Mutations at the interface of a minibinder and a UPF0102 protein

At the center of this site is a leucine that projects from a target helix, with two binder helices gathered around it. The target is the UPF0102 protein FYJ76_08015 from Eubacteriales, and its partner is an 86-residue minibinder. Every structure and binding outcome here is a computer's prediction, with nothing measured.

The target sequence is: MCERKSARRGAMGERLAAAYYRRRGCRVLEMNFRTRRGEIDVIAQKGDMLIFAEVKTRDEAAAAQPAEAVTAQKRRRIVLAAQGYLLLHPELAENFMRFDVVEVTVPRLGTPRLNCIENAFTL

The starting binder is: PTLEEKVEVLKEAFERFINEQKRHPTNRKDFIEKIIRSLRVLVRQMGKNSPLLEELIRFLRENPNIDLDELYERIKKFLEDVAAEP

A model of the two together, with the target as the first chain:
């Protein structure tokens, strides 16, 4: 029960993040890309920029802290997954890479809020 | 990321290429050229300038119909050899 509620909230957050990127002129290339060593929630492209986004979905009550605190281990896993993605799509290898964190805050009433932290971390 | 973690992800990517070719065979020459492009990305990602890369590329272009299991074993060996370079 808790697992289903959390998964549904996470899936909604990822869809909202994808919509956010689309509104900013990005093409969403893939959602929930997974490897044995990590995963990436949203992969998007705008021109020669390839964006790998981690999405954090939080209830309004839990949103006391910003989402920029992605652990070093999580960053390593995201970077590894991005490198695997580029091997599968070598035509994208000349793109610049950007790693974002998208915080999605879901209120009881009203519109979810998005806070995109562009270049939240680098290689 | 540790060298071991990087090697594992890179092996996984080529395993996916091999399995997809087995499931949905495409033109072998085109498939081999995509593999070659990915090998160039791999060497760059590892921060290496490996002389072994050209040798493997030549072999693959000369043998586009190589058995897919043999191809994967050669890619794994190549990756391990490159990872062991200083």
């Amino acid at each position: 029960m808790c697992e289903r509620k959390s998964a549904r909230r996470g899936a909604m957050g990822e869809r909202l993040a994808a919509a956010y990127y689309r509104r900013r002129g990005c093409r969403v290339l893939e959602m929930n890309f997974r490897t044995r060593r990590g995963e990436i929630d949203v992969i998007a492209q705008k021109g020669d920029m390839l964006i790998f986004a981690e999405v954090k979905t939080r209830d309004e009550a839990a949103a006391a802290q910003p989402a920029e605190a992605v652990t070093a281990q999580k960053r390593r896993r995201i970077v590894l997954a991005a490198q695997g993605y580029l091997l599968l799509h070598p035509e994208l290898a000349e793109n610049f890479m950007r790693f974002d964190v998208v915080e999605v805050t879901v209120p009881r009433l009203g519109t979810p809020r998005l806070n995109c932290i562009e270049n939240a971390f680098t290689l | 990321p540790t060298l071991e973690e990087k090697v594992e992800v890179l092996k996984e990517a080529f395993e996916r290429f091999i399995n997809e070719q087995k499931r949905h065979p495409t033109n072998r020459k085109d498939f081999i050229e995509k593999i070659i492009r990915s090998l160039r990305v791999l060497v760059r990602q590892m921060g290496k300038n490996s002389p072994l890369l050209e040798e493997l590329i030549r072999f693959l272009r000369e043998n586009p119909n190589i058995d897919l299991d043999e191809l994967y074993e050669r890619i794994k060996k190549f990756l391990e050899d490159v990872a062991a370079e200083p």

That leucine is the target's Leu87. Leu80, Leu88 and Pro90 extend the nonpolar surface, while Arg36 and Arg37 offer positive charge from a loop. We compare each candidate with the incumbent, the best design so far.

We begin with R16K. In helix 1, binder Arg16 hydrogen-bonds to the backbone of target Arg34 and rests against Leu88. Predicted affinity is far lower, and the calculation finds no reliable binding arrangement. Lysine keeps the charge, so arginine's reach and hydrogen-bonding geometry probably matter.

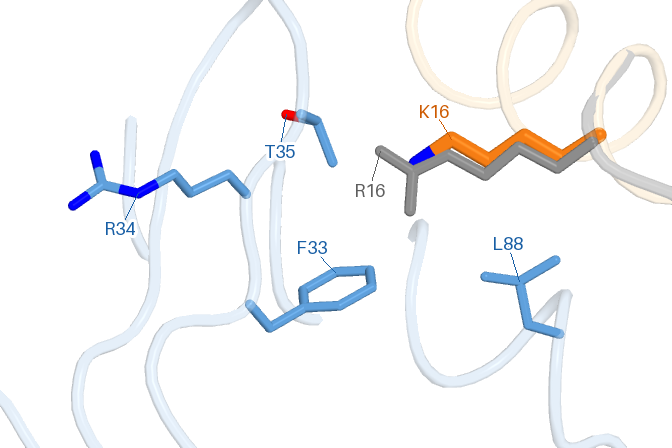
R16K beside target Phe33, Arg34, Thr35 and Leu88, with the old side chain gray, the new one orange and the target blue. Dashes in these pictures mark polar contacts in a single prediction; only those that persist from model to model count as bonds in the text.

The next candidate pairs R16K with R44K, in helix 2, where binder Arg44 forms a salt bridge with target Glu94. It ranks far worse, again with an uncertain placement. Since R16K does that alone, we learn little about position 44.

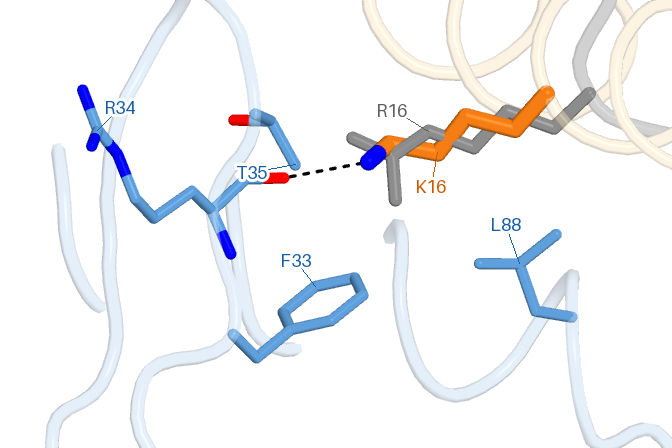
R16K in the double mutant, near target Arg34 and Leu88.

Now take V9M with E15K. Binder Val9 sits against target Arg37 and Leu80, and binder Glu15 pairs with target Arg36. The calculation strongly disfavors the combination and leaves its contacts unresolved. Methionine may crowd the site, or lysine may repel the arginine; we cannot separate the two.

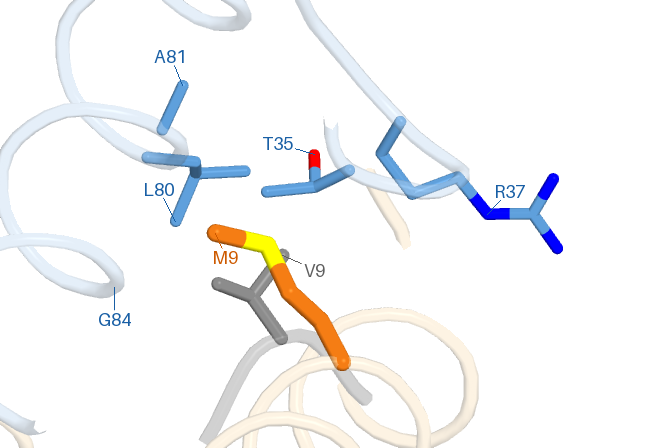
V9M among target Thr35, Arg37, Leu80 and Gly84.

P1Q and S38M come together. The binder's terminal Pro1 touches target Arg76 and Leu80, while its Ser38, in helix 2, lies against target Leu87 and hydrogen-bonds to that residue's backbone. Predicted affinity decreases sharply, and no dependable complex emerges. Methionine lacks serine's hydroxyl, but either mutation could be responsible.

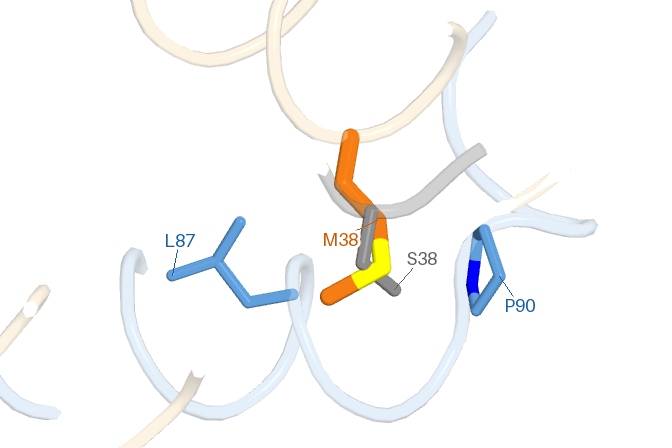
S38M next to target Leu87 and Pro90.

Q45S shortens binder Gln45, in helix 2, which leans on target Gln83 and hydrogen-bonds to its backbone. This candidate ranks far worse. Its geometry is uncertain, but serine is plausibly too short to make the same bond.

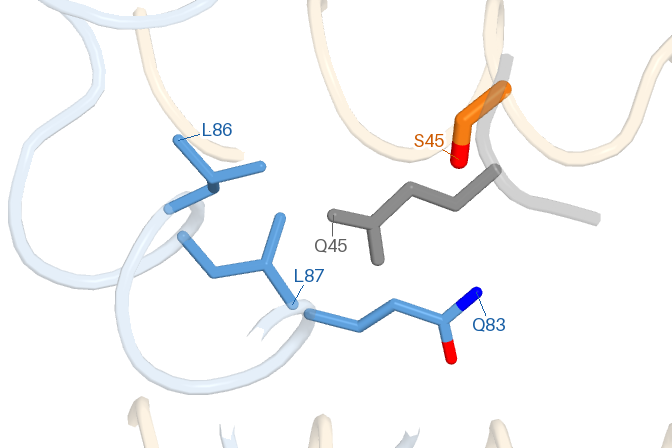
Q45S with target Gln83, Leu86 and Leu87.

Consider K6R, in helix 1, where binder Lys6 only grazes target Leu80 and Gln83. Predicted affinity is much lower, with no trustworthy placement. The bulkier tip may be hard to accommodate, though the original contacts do not explain so large an effect.

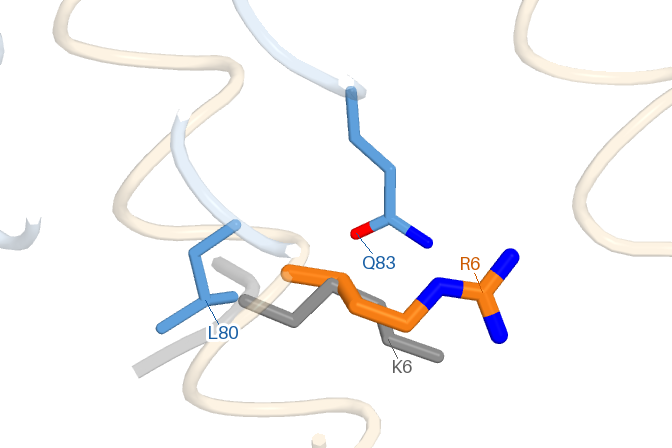
K6R near target Leu80 and Gln83.

Next, P1Y accompanies E12D. Binder Pro1 meets target Arg76 and Leu80; binder Glu12 lies along target Thr35 and Arg36, hydrogen-bonding to the latter's backbone. The pair is heavily disfavored, and its contacts cannot be read reliably. Aspartate may fall short of that backbone, or tyrosine may fit poorly at the terminus.

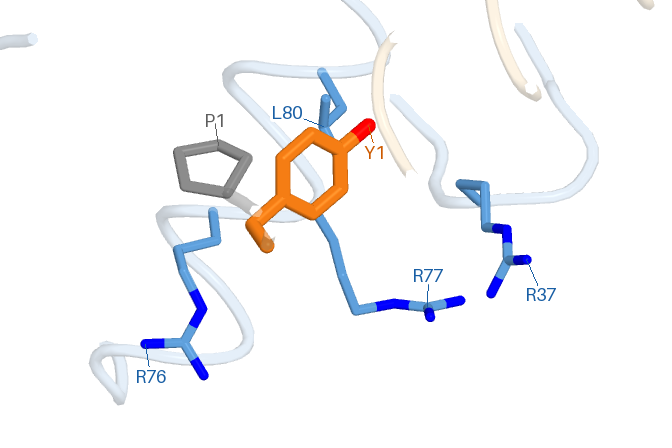
P1Y laid onto the earlier design's pose, with target Arg37, Arg76, Arg77 and Leu80.

K6L with V41I changes both helices. Binder Lys6 brushes target Leu80 and Gln83, and binder Val41 nestles among target Leu87, Pro90 and Ala93. Predicted affinity decreases greatly, leaving no clear binding mode. Isoleucine could overfill the space around valine, although the new leucine could equally be at fault.

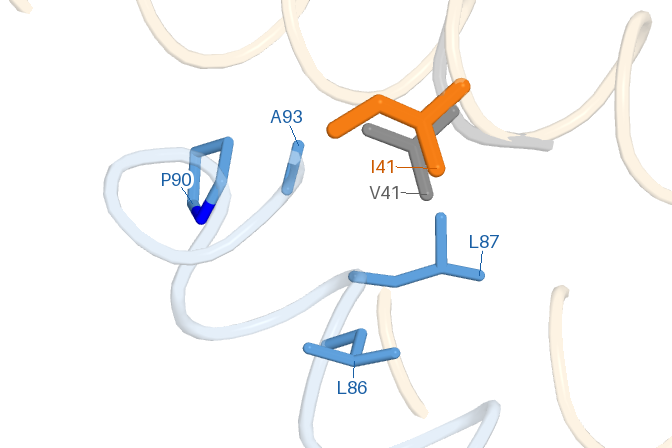
V41I among target Leu86, Leu87, Pro90 and Ala93.

R44M removes the charge that binder Arg44 offers to target Glu94. Predicted affinity is about unchanged, and the incumbent stays. Methionine makes no lasting contact with the target, so the salt bridge seems to contribute little, as is common for ion pairs exposed to water.

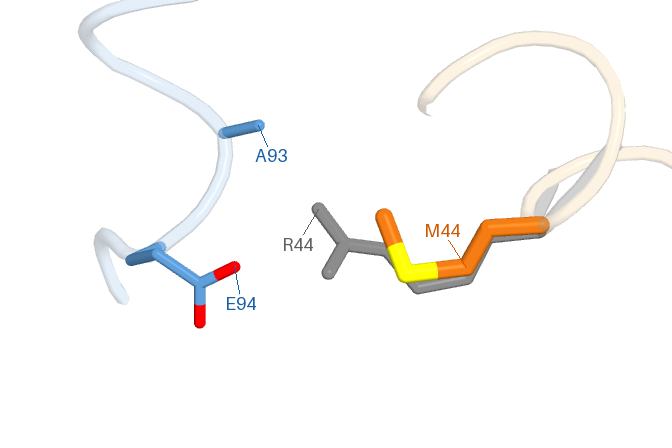
R44M beside target Ala93 and Glu94.

Now P1Q appears alone, replacing the proline that rests on target Arg76 and Leu80. It ranks far worse, with no convincing complex. Proline's compact, rigid ring may suit this patch better than a flexible polar chain. This mutation could also account for the earlier result with S38M.

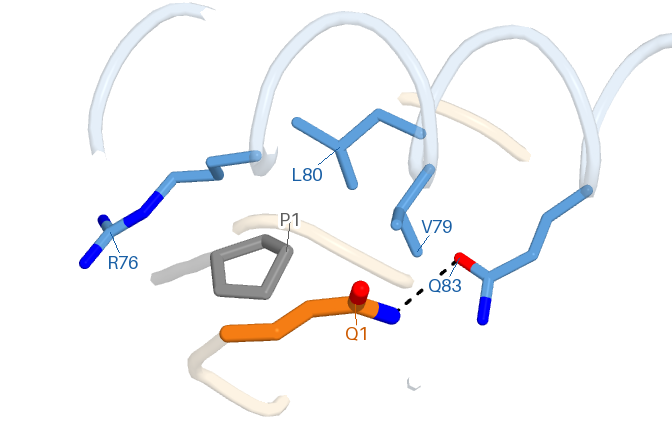
P1Q with target Arg76, Val79, Leu80 and Gln83.

F17D puts an acid in helix 1, where binder Phe17 covers target Leu87 and Leu88. Predicted affinity is lower. Aspartate scarcely reaches Leu88, and binder Val41 loses target Ala93, although binder Glu5 gains a salt bridge with target Arg76. A short, charged side chain is probably a poor partner for these leucines.

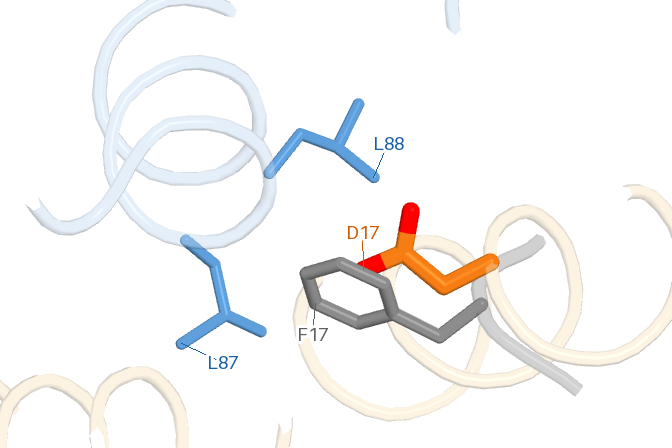
F17D facing target Leu87 and Leu88.

K6G strips away the binder side chain that skims target Leu80 and Gln83. The candidate ranks about level with the incumbent, which remains the starting design. Glycine keeps only a faint contact with Leu80. Lysine therefore looks dispensable, suggesting that arginine introduces a problem of its own.

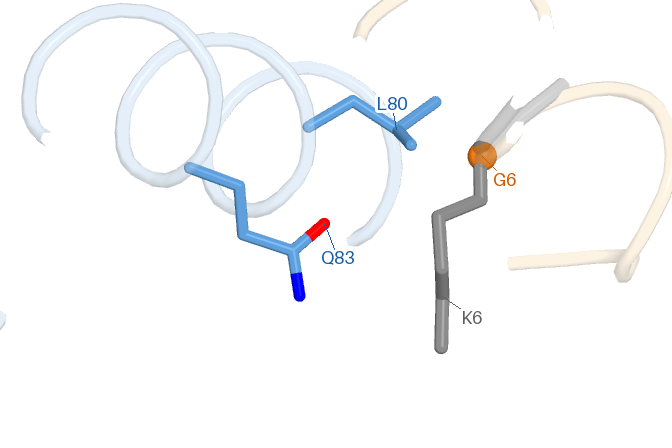
K6G near target Leu80 and Gln83.

K34Y and S38Y place two aromatic rings on helix 2. Binder Lys34 touches target Pro90, and binder Ser38 bonds to the backbone of target Leu87. The calculation disfavors this strongly and cannot place the binder with confidence. Crowding at position 38 would fit both candidates that enlarge it, but neither isolates that change.

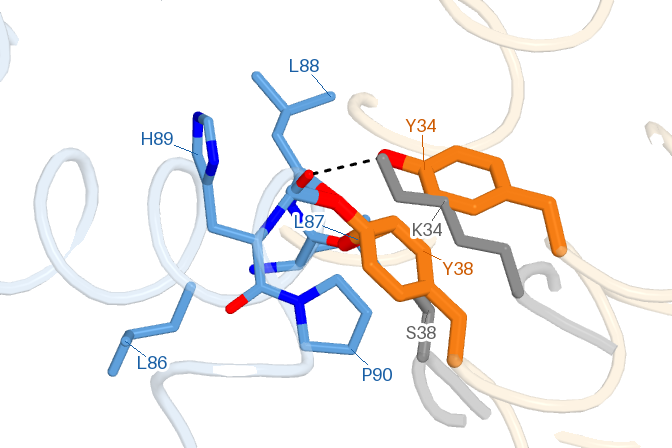
S38Y and K34Y along target Leu86 through Pro90.

L42A trims binder Leu42, a helix 2 residue that presses against target Leu87. Predicted affinity increases, and this becomes the incumbent. Alanine has only a glancing contact with Leu87, while binder Pro1 picks up target Val79. Perhaps the smaller side chain lets the whole binder settle more comfortably.

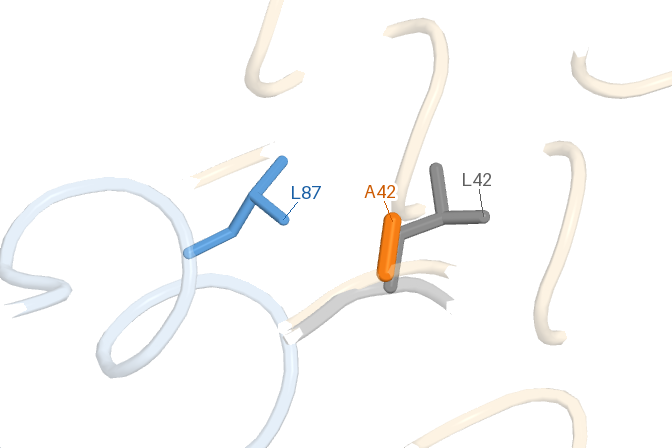
L42A beside target Leu87.

With L42A carried forward, we add E8D and F17L in helix 1. In the incumbent, binder Glu8 hardly meets target Arg37, and binder Phe17 spans target Leu87 and Leu88. The calculation favors the pair, and both are kept. Binder Asp8 now lies against target Arg37 and forms a salt bridge, while binder Leu17 retains only target Leu88. Elsewhere, binder Lys34 gains a hydrogen bond to the backbone of target Leu88, and binder Ala42 closes onto target Leu87. The shorter acid may position its charge better, and leucine stays nonpolar with less bulk, but we cannot credit either alone.

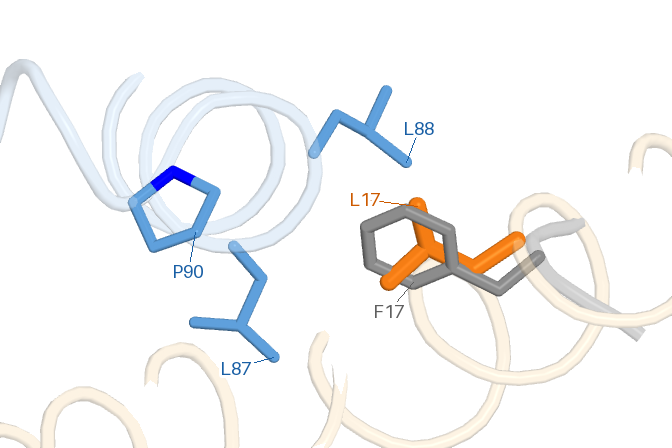
F17L with target Leu87, Leu88 and Pro90.

On this new incumbent, V9L enlarges binder Val9, which contacts target Arg37 and Leu80. It ranks worse, so valine stays. Leucine reaches target Thr35, Leu80, Gln83 and Gly84 but leaves Arg37. Meanwhile, binder Pro1, Glu5 and Ala42 lose their respective contacts with target Arg76, Leu80 and Leu87. The added bulk may wedge the surfaces apart, which would also fit the candidate containing V9M.

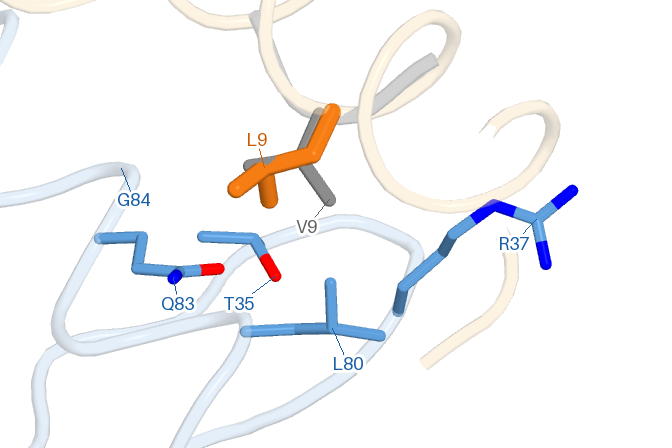
V9L among target Thr35, Arg37, Leu80, Gln83 and Gly84.

The best design overall carries E8D, F17L and L42A. It ranks far better than the start, and its interface is predicted with confidence.

Its sequence is: PTLEEKVDVLKEAFERLINEQKRHPTNRKDFIEKIIRSLRVAVRQMGKNSPLLEELIRFLRENPNIDLDELYERIKKFLEDVAAEP

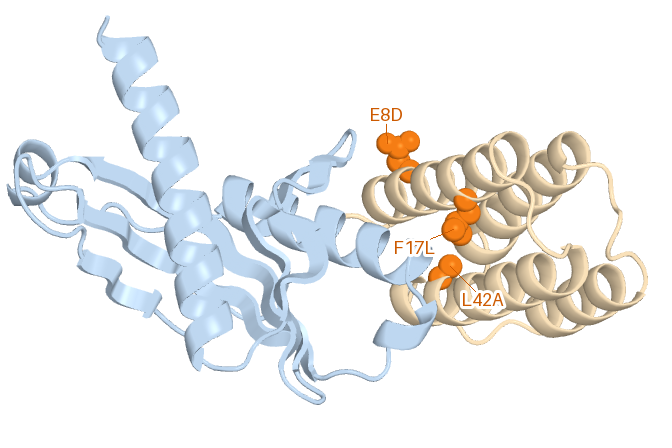
The whole final complex, with the target pale blue, the binder pale orange and side chains that differ from the start as orange spheres.

So what does this target want from a binder? The predictions favor a close nonpolar fit around its Leu87, Leu88 and Pro90, supplied by binder Leu10, Ala13, Phe14, Leu17, Val41 and a small residue at 42. Against target Leu80, they favor the binder's compact Pro1 and Val9.

Around that core, the favored design hydrogen-bonds to the target's backbone through binder Glu12, Arg16, Lys34, Ser38 and Gln45, with the clearest evidence for arginine at 16 and glutamine at 45. It also sets a short acid, binder Asp8, against target Arg37. The binder's charges at positions 6 and 44 appear optional.

The calculations argue against shortening binder positions 16 or 45, enlarging 9, or placing glutamine at 1, arginine at 6 or an acid at 17. More tentatively, they disfavor bulk at 38. On this surface, predicted affinity seems to depend on side chains sized to let both helices sit close while keeping the target's backbone within reach.